The target is Bcl-2-like protein 15 from Salamandroidea.

Target sequence: MTHPTTFEKQTNEVVLALFNHSEKEQELNFRDLEPASAGEEEQEDDFDPYIVSSRLRAIGDQLDEDVRAEAQQFVQDPVNLVEGFSNVVDSLSHTWVVRNPDMTIEKAVLKVAVSLALCVFQLAPSMKEVVQSTLTDCLTSPSLSAFIEEQGGWMNVEI

Starting minibinder sequence: SNEESYAELEEEAEIFISAIKVEEKKKRKLEAEGSPEAKEKVKRIERILDKLRTFLSRVLAKMAQ

Co-folded model of the target and the binder:
Amino acid sequence: MTHPTTFEKQTNEVVLALFNHSEKEQELNFRDLEPASAGEEEQEDDFDPYIVSSRLRAIGDQLDEDVRAEAQQFVQDPVNLVEGFSNVVDSLSHTWVVRNPDMTIEKAVLKVAVSLALCVFQLAPSMKEVVQSTLTDCLTSPSLSAFIEEQGGWMNVEI
Amino acid sequence: SNEESYAELEEEAEIFISAIKVEEKKKRKLEAEGSPEAKEKVKRIERILDKLRTFLSRVLAKMAQ
């Protein structure tokens, strides 16, 4: 429980990249690649969190009016976001799947979670830390992690 | 530049400080009630407080840089 998996580390990096809108403050990332051991993560050589976050940001550009309406409820109180984010994601995702039968629930959850988080951040930038944490928790859920890993990981997930 | 300013970090810290104060007050009220339902709500508030304090600590660390 105290050691993150490779997927959990990658997901955190993707979420940080998603909400880090300036590379100018960031010193050059010398590929602070600190594989814990050379043997444990060789299968992730082509991972680039900025490529993945760019794909996810395109989801936010297709912002849904229902997502925007739900995001308004979170912008004043970080407790509402901590407690309510997952329930809103589940509710909207169910609605999306009912209206779009070709869409899997996992794909709907992924798109809704990213869209909602980006919308909350856009509306309330001072919620950055709670939005990043809440989205990371959602994306590392067992069902989403299995869905993404079955497609070959973050670099290969189709959205 | 688009980096977070000290003023923006102050706003973020104020959001978490205010939320922590509100949740601590709710917790004290529920502890005084003592019902089984109130005890479950206290456990939920403790988890929320742990997260809020973590967020505040991260913001304060950025402000110190």
């Amino acid at each position: 429980m105290t050691h993150p998996t490779t997927f959990e580390k990658q997901t955190n990096e993707v979420v940080l990249a998603l909400f880090n809108h300036s590379e100018k403050e960031q010193e050059l990332n010398f590929r602070d690649l600190e594989p814990a051991s050379a043997g444990e993560e060789e299968q992730e050589d082509d991972f680039d969190p900025y490529i993945v976050s760019s794909r996810l940001r395109a989801i936010g550009d297709q912002l849904d009016e229902d997502v925007r309406a739900e995001a308004q409820q979170f912008v004043q109180d970080p407790v509402n976001l901590v407690e309510g984010f997952s329930n809103v994601v589940d509710s909207l995702s169910h609605t999306w799947v009912v209206r779009n039968p070709d869409m899997t629930i996992e794909k709907a959850v992924l798109k809704v979670a990213v869209s909602l988080a980006l919308c909350v951040f856009q509306l309330a930038p001072s919620m950055k830390e709670v939005v990043q944490s809440t989205l990371t928790d959602c994306l590392t859920s067992p069902s989403l992690s299995a869905f993404i890993e079955e497609q070959g990981g973050w670099m290969n997930v189709e959205i | 530049s688009n980096e977070e300013s000290y003023a923006e970090l102050e706003e973020e810290a104020e959001i978490f400080i205010s939320a922590i104060k509100v949740e601590e007050k709710k917790k004290r009220k529920l502890e005084a009630e003592g019902s089984p339902e109130a005890k479950e709500k206290v456990k939920r508030i403790e988890r929320i407080l742990d997260k809020l304090r973590t967020f505040l600590s991260r913001v304060l660390a950025k402000m110190a840089q």

Every structure and outcome described here comes from computational prediction, and none has been measured.

## Mutant 1: position 62

The first mutation puts arginine in place of Lys62, a residue on the binder's second helix that forms a salt bridge with the target's Glu129. In silico, the mutant is about level with the starting design, which remains the parent. Arg62 makes the same salt bridge, so either long, positive side chain seems to serve.

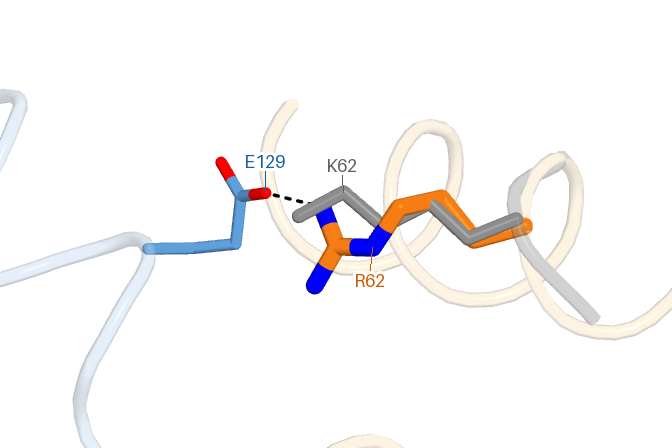
Arginine in place of Lys62 near the target's Glu129, with the old side chain gray, the new one orange and target residues blue. These views use one predicted model apiece and draw its polar contacts as dashes; the discussion ignores those that don't recur across predictions.

## Mutant 2: position 55

Glutamate goes in place of Phe55, whose ring projects from the second helix against the target's Glu129, Val130 and Ser133. This mutant underperforms the parent by a wide margin in silico and is dropped. No reliable bound arrangement emerges. The likely problem is that the mutation removes nonpolar packing while bringing a negative charge toward Glu129.

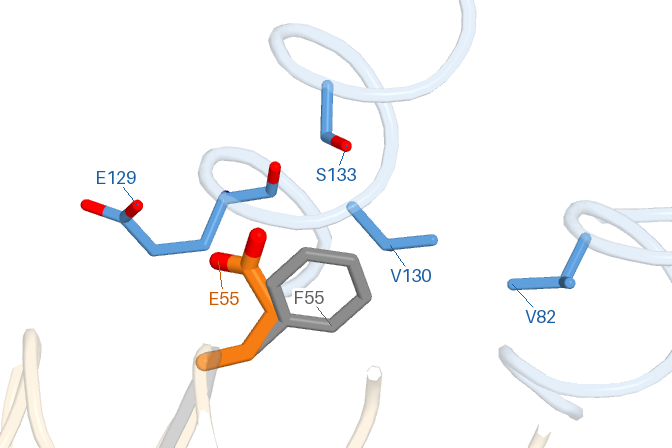
Glutamate in place of Phe55, overlaid on the parent's pose, with target residues Val82, Glu129, Val130 and Ser133.

## Mutant 3: position 55

Asparagine in place of Phe55 puts a neutral, polar group where the ring meets that same target patch. The result heavily underperforms in silico, so phenylalanine stays. The binder's placement is again uncertain. Since asparagine carries no charge, loss of hydrophobic surface is the simplest explanation covering both mutants.

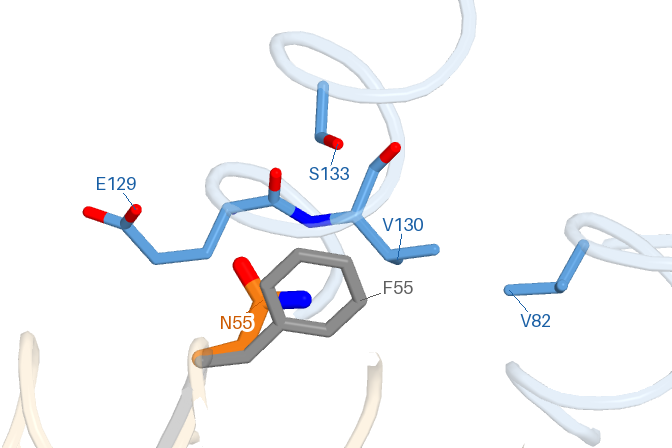
Asparagine in place of Phe55, overlaid on the parent's pose, with target residues Val82, Glu129, Val130 and Ser133.

## Mutant 4: position 15

On the binder's first helix, glycine goes in place of Ile15, which rests against the target's Pro78. In silico the mutant greatly underperforms, and it is discarded. There is no dependable complex to inspect, but glycine leaves no side chain to cover the proline and tends to destabilize helices. Either effect could contribute.

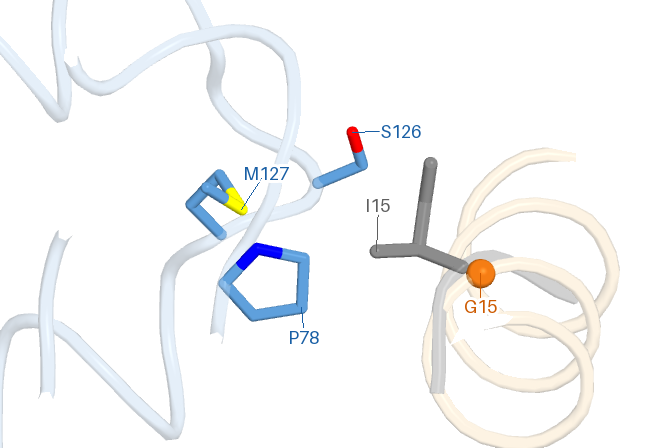
Glycine in place of Ile15, superimposed on the parent's pose, with target residues Pro78, Ser126 and Met127.

## Mutant 5: position 12

Next comes aspartate in place of Glu12. This first-helix glutamate lies against the target's Ser126 and hydrogen-bonds to the backbone of Glu129, despite that residue's nearby negative charge. The mutant underperforms severely in silico, and Glu12 is retained. Its bound position is unresolved. Aspartate keeps the charge but is one methylene shorter, which suggests that reaching the target backbone matters.

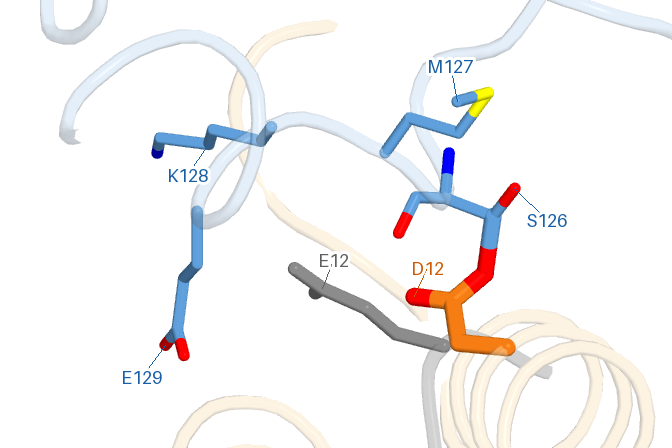
Aspartate in place of Glu12, beside the target's Ser126, Met127, Lys128 and Glu129.

## Mutant 6: position 15

Leucine in place of Ile15 reshapes the side chain that touches the target's Pro78. This mutant far outperforms the parent in silico and becomes the new parent. Leu15 keeps the proline contact and also reaches the target's loop residues Gln76 and Met127. Leucine branches farther from the backbone than isoleucine, which probably lets the same nonpolar bulk fit this surface better.

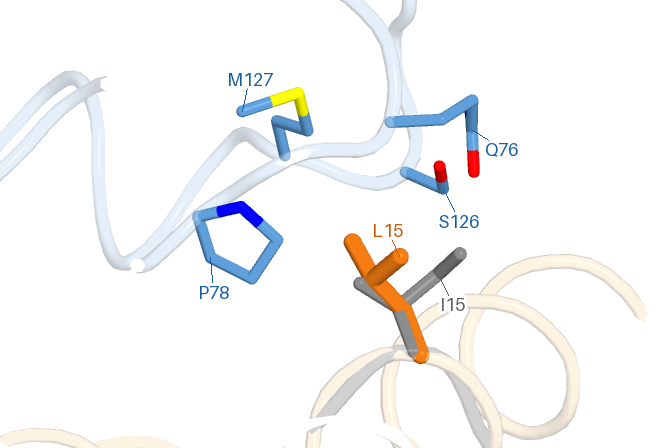
Leucine in place of Ile15, among the target's Gln76, Pro78, Ser126 and Met127.

## Mutant 7: positions 12 and 15

Two mutations arrive together: leucine in place of Glu12 and aspartate in place of Leu15. In the parent, Glu12 touches the target's Ser126 and Glu129 and bonds to the latter's backbone, while Leu15 covers Gln76, Pro78 and Met127. The pair underperforms badly in silico, and neither is kept. No trustworthy pose is found. A leucine side chain cannot hydrogen-bond, and aspartate puts charge on a largely nonpolar patch, so either could be responsible.

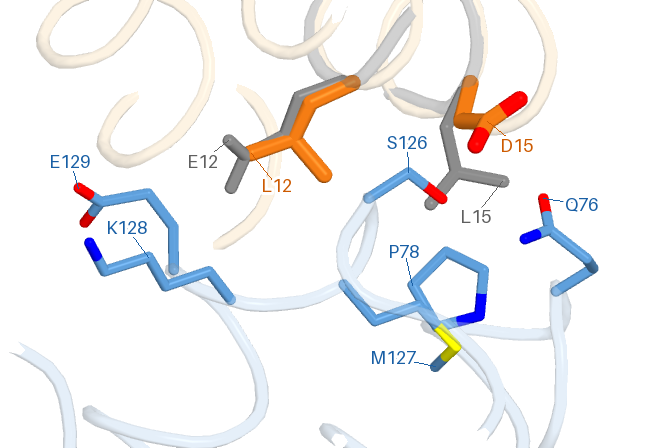
Leucine in place of Glu12 and aspartate in place of Leu15, overlaid on the parent's pose, with target residues including Gln76, Pro78, Met127 and Glu129.

## Mutant 8: positions 4 and 12

This mutant has leucine in place of Glu4 and glutamine in place of Glu12, both on the first helix. Glu4 leans on the target's Lys128 and forms a salt bridge with it, while Glu12 bonds to the backbone of Glu129. In silico the combination underperforms by a large margin, leaving the parent unchanged. The prediction cannot place it securely. Losing the salt bridge may hurt, as may the weaker hydrogen bonding of a neutral amide, but the effects cannot be separated.

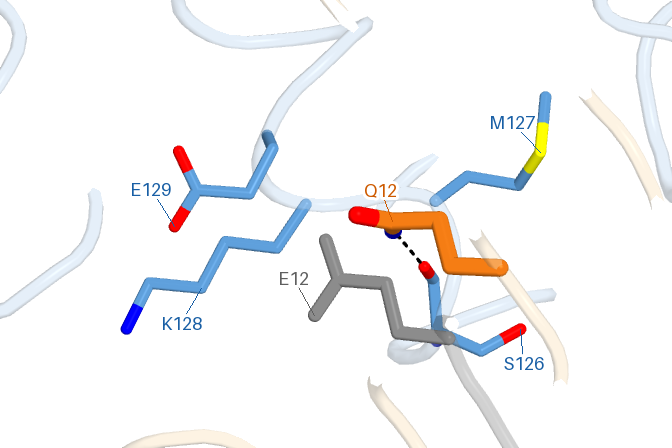
Glutamine in place of Glu12, beside the target's Ser126, Met127, Lys128 and Glu129.

## Mutant 9: position 8

Leucine goes in place of Glu8, a first-helix residue with no consistent target contact. The mutant underperforms in silico and is set aside. Leu8 settles against the target's Pro125 and Ser126, and the binder shifts. Its Glu12 and Val59 gain contacts, but Leu15 loses the target's Gln76 and Phe16 loses Glu129. The shift may cost more than the added packing is worth, though the contacts alone do not settle this.

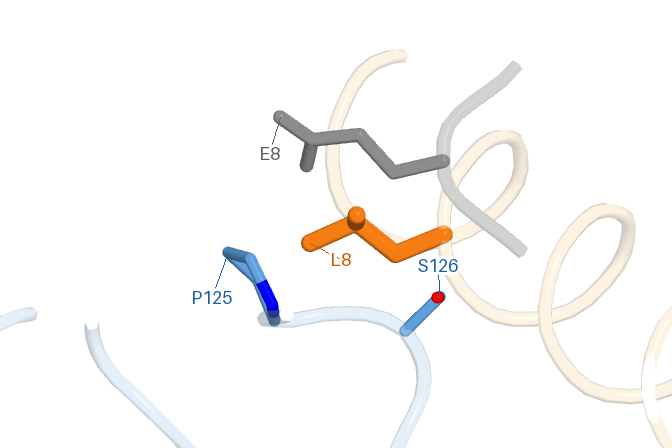
Leucine in place of Glu8, next to the target's Pro125 and Ser126.

## Mutant 10: position 58

On the second helix, leucine goes in place of Arg58, which lies along the target's Glu129 and pairs with its charge. The mutant greatly underperforms in silico, so arginine stays. No convincing complex is predicted. In this parent, a positive, polar side chain probably suits the surroundings of Glu129 better than a purely hydrophobic one.

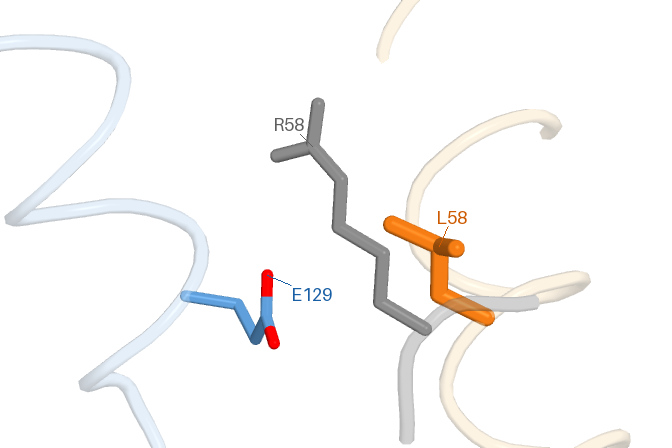
Leucine in place of Arg58, near the target's Glu129.

## Mutant 11: positions 19 and 23

Serine in place of Ala19 is combined with arginine in place of Glu23, both on the first helix. Ala19 only grazes the target's Pro78 and Val79, while Glu23 rests on Val79. Together the mutations underperform heavily in silico, and both are dropped. With the pose uncertain, the cause is open: a hydroxyl beside nonpolar residues could be unfavorable, as could the larger, oppositely charged arginine.

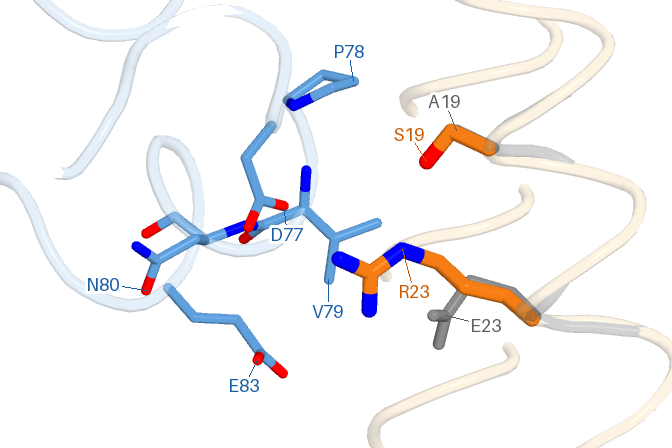
Serine in place of Ala19 and arginine in place of Glu23, overlaid on the parent's pose, with target residues including Pro78, Val79 and Glu83.

## Mutant 12: position 16

Leucine goes in place of Phe16, whose ring extends from the first helix to the target's Pro78, Glu129 and Val130. In silico this mutant outperforms the parent and replaces it. Leu16 itself only brushes Pro78 and Val130, and the gains appear elsewhere. The binder's Glu12 now touches the target's Met127 and hydrogen-bonds to the backbone of Val130, with its charge no longer close to that of Glu129. The binder's Phe55 picks up the target's Val82, although Ile48 loses that residue and Leu52 loses Pro78. Removing the bulky ring plausibly lets Glu12 seat better.

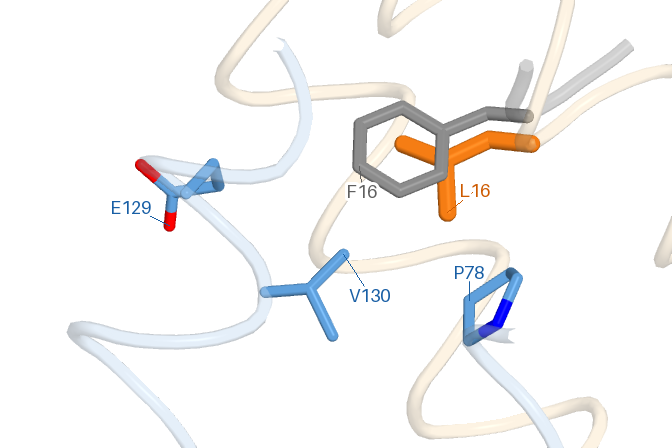
Leucine in place of Phe16, with the target's Pro78, Glu129 and Val130.

## Mutant 13: position 46

Aspartate in place of Glu46 shortens a second-helix residue that makes no lasting contact with the target. Performance in silico is essentially unchanged, and the parent stands. Asp46 does not engage the target either, which probably explains the tie, even though the binder's Lys51 gains a contact with the target's Val82.

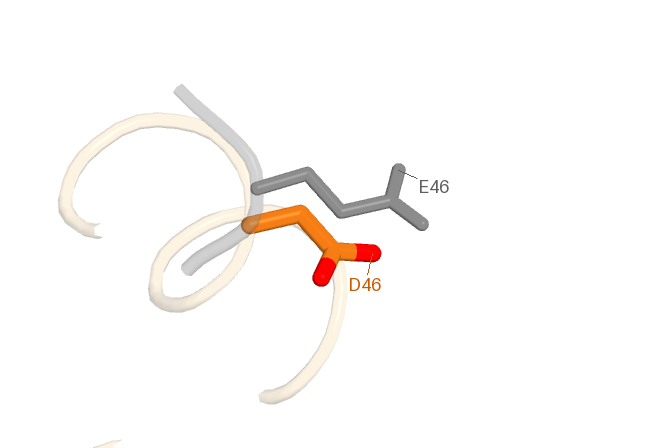
Aspartate in place of Glu46, with no target residue near enough to be drawn.

## Mutant 14: position 48

Leucine goes in place of Ile48, which sits on the second helix against the target's Val79 and Glu83. The mutant roughly matches the parent in silico and is not adopted. Leu48 keeps those contacts and adds the target's Val82. Either branched hydrophobic residue appears adequate, and an extra contact need not improve a design.

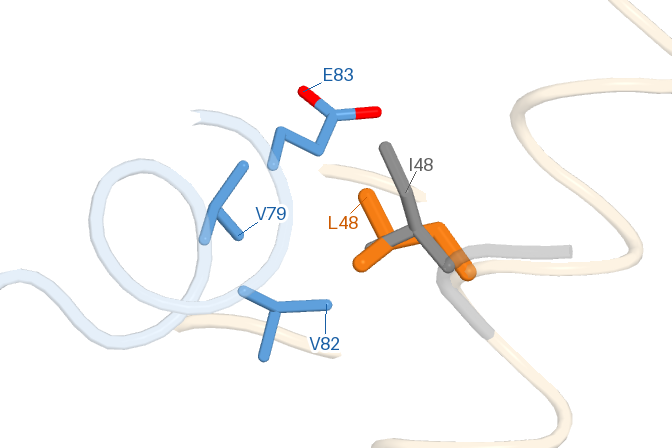
Leucine in place of Ile48, with the target's Val79, Val82 and Glu83.

## Mutant 15: positions 7 and 55

Here arginine in place of Ala7 accompanies valine in place of Phe55. Ala7, on the first helix, has no regular target contact, whereas Phe55 touches the target's Val82, Glu129, Val130 and Ser133. The double mutant outperforms the parent in silico, and both mutations are carried forward.

Arg7 finds no steady partner, and Val55 retains Glu129 and Val130. The binder's Lys51, Leu52 and Lys62 gain packing against the target's Val82, Pro78 and Glu129, respectively. Meanwhile its Glu11 leaves the target's Ser126, and Arg58 loses both packing and salt bridge to Glu129. Unlike glutamate and asparagine, valine keeps position 55 nonpolar, and its small size may let the helix settle differently. Neither mutation is tested alone, however, so Arg7 may contribute.

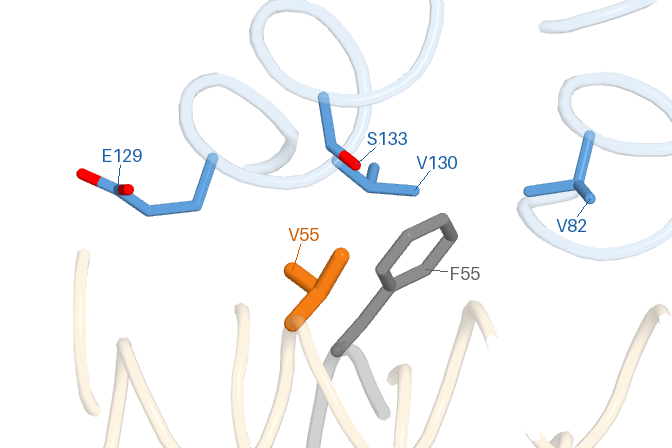
Valine in place of Phe55, with the target's Val82, Glu129, Val130 and Ser133.

## Mutant 16: positions 16 and 58

Valine goes in place of Leu16, which now rests on the target's Pro78, and lysine in place of Arg58, which just skims Ser133. In silico there is little to choose between mutant and parent, so the parent is kept. Val16 has no persistent target contact, and Lys58 only lightly meets the target's Glu129. Neither position seems to carry much of the interface in this background.

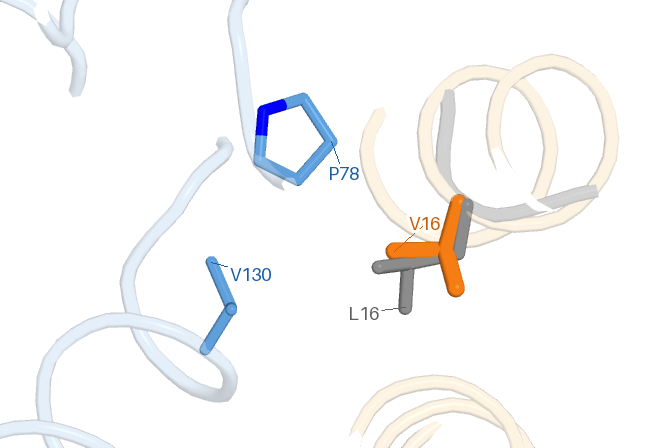
Valine in place of Leu16, near the target's Pro78 and Val130.

## Mutant 17: positions 12 and 52

Lysine in place of Glu12 is paired with valine in place of Leu52. Glu12 lies against the target's Ser126, Met127 and Glu129 and hydrogen-bonds to the backbone of Lys128, Glu129 and Val130. Leu52, on the second helix, touches the target's Pro78. The mutant underperforms drastically in silico and is rejected. It has no well-defined bound position. Lysine cannot accept hydrogen bonds from backbone amides as a carboxylate does, making it the likelier culprit, though shortening Leu52 may also matter.

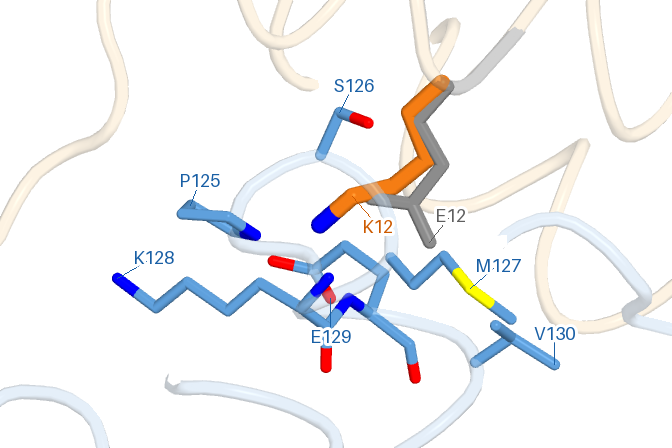
Lysine in place of Glu12, superimposed on the parent's pose, with target residues Pro125 through Val130.

## The resulting design and what the target wants

The best design is mutant 15, which far outperforms the start in silico and has a confidently predicted interface. It carries arginine in place of Ala7, leucine in place of both Ile15 and Phe16, and valine in place of Phe55.

Final sequence: SNEESYRELEEEAELLISAIKVEEKKKRKLEAEGSPEAKEKVKRIERILDKLRTVLSRVLAKMAQ

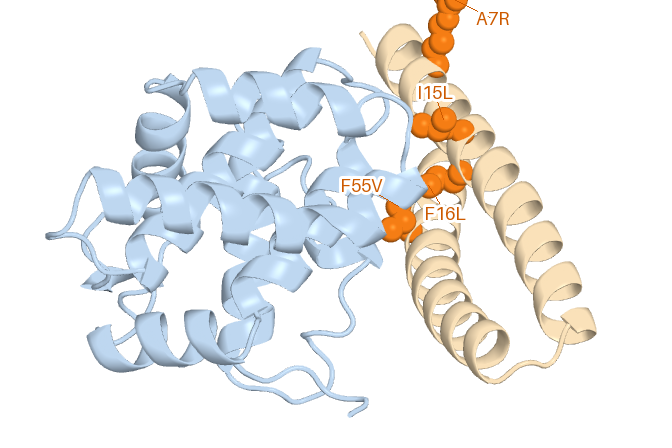
The whole final complex, with the target pale blue, the binder pale orange and side chains that differ from the start as orange spheres.

The predictions favor glutamate at binder position 12, reaching the target backbone where a helix begins at Lys128 to Val130. Every mutant that replaces it fares far worse, although only aspartate is tested alone. They also favor leucine at 15, spanning the target's Gln76, Pro78 and Met127.

Around these anchors, modest aliphatic side chains suit the binder: leucine over phenylalanine at 16, isoleucine or leucine at 48, and leucine retained at 52. Position 55 appears to need a nonpolar residue, with valine preferred in combination with Arg7. Positive side chains at 51 and 62 complement the target's Asp137 and Glu129.

The predictions argue against glutamate or asparagine at binder position 55, glycine at 15, a shorter acid at 12, and leucine at 8 or, at least while Phe55 is present, at 58.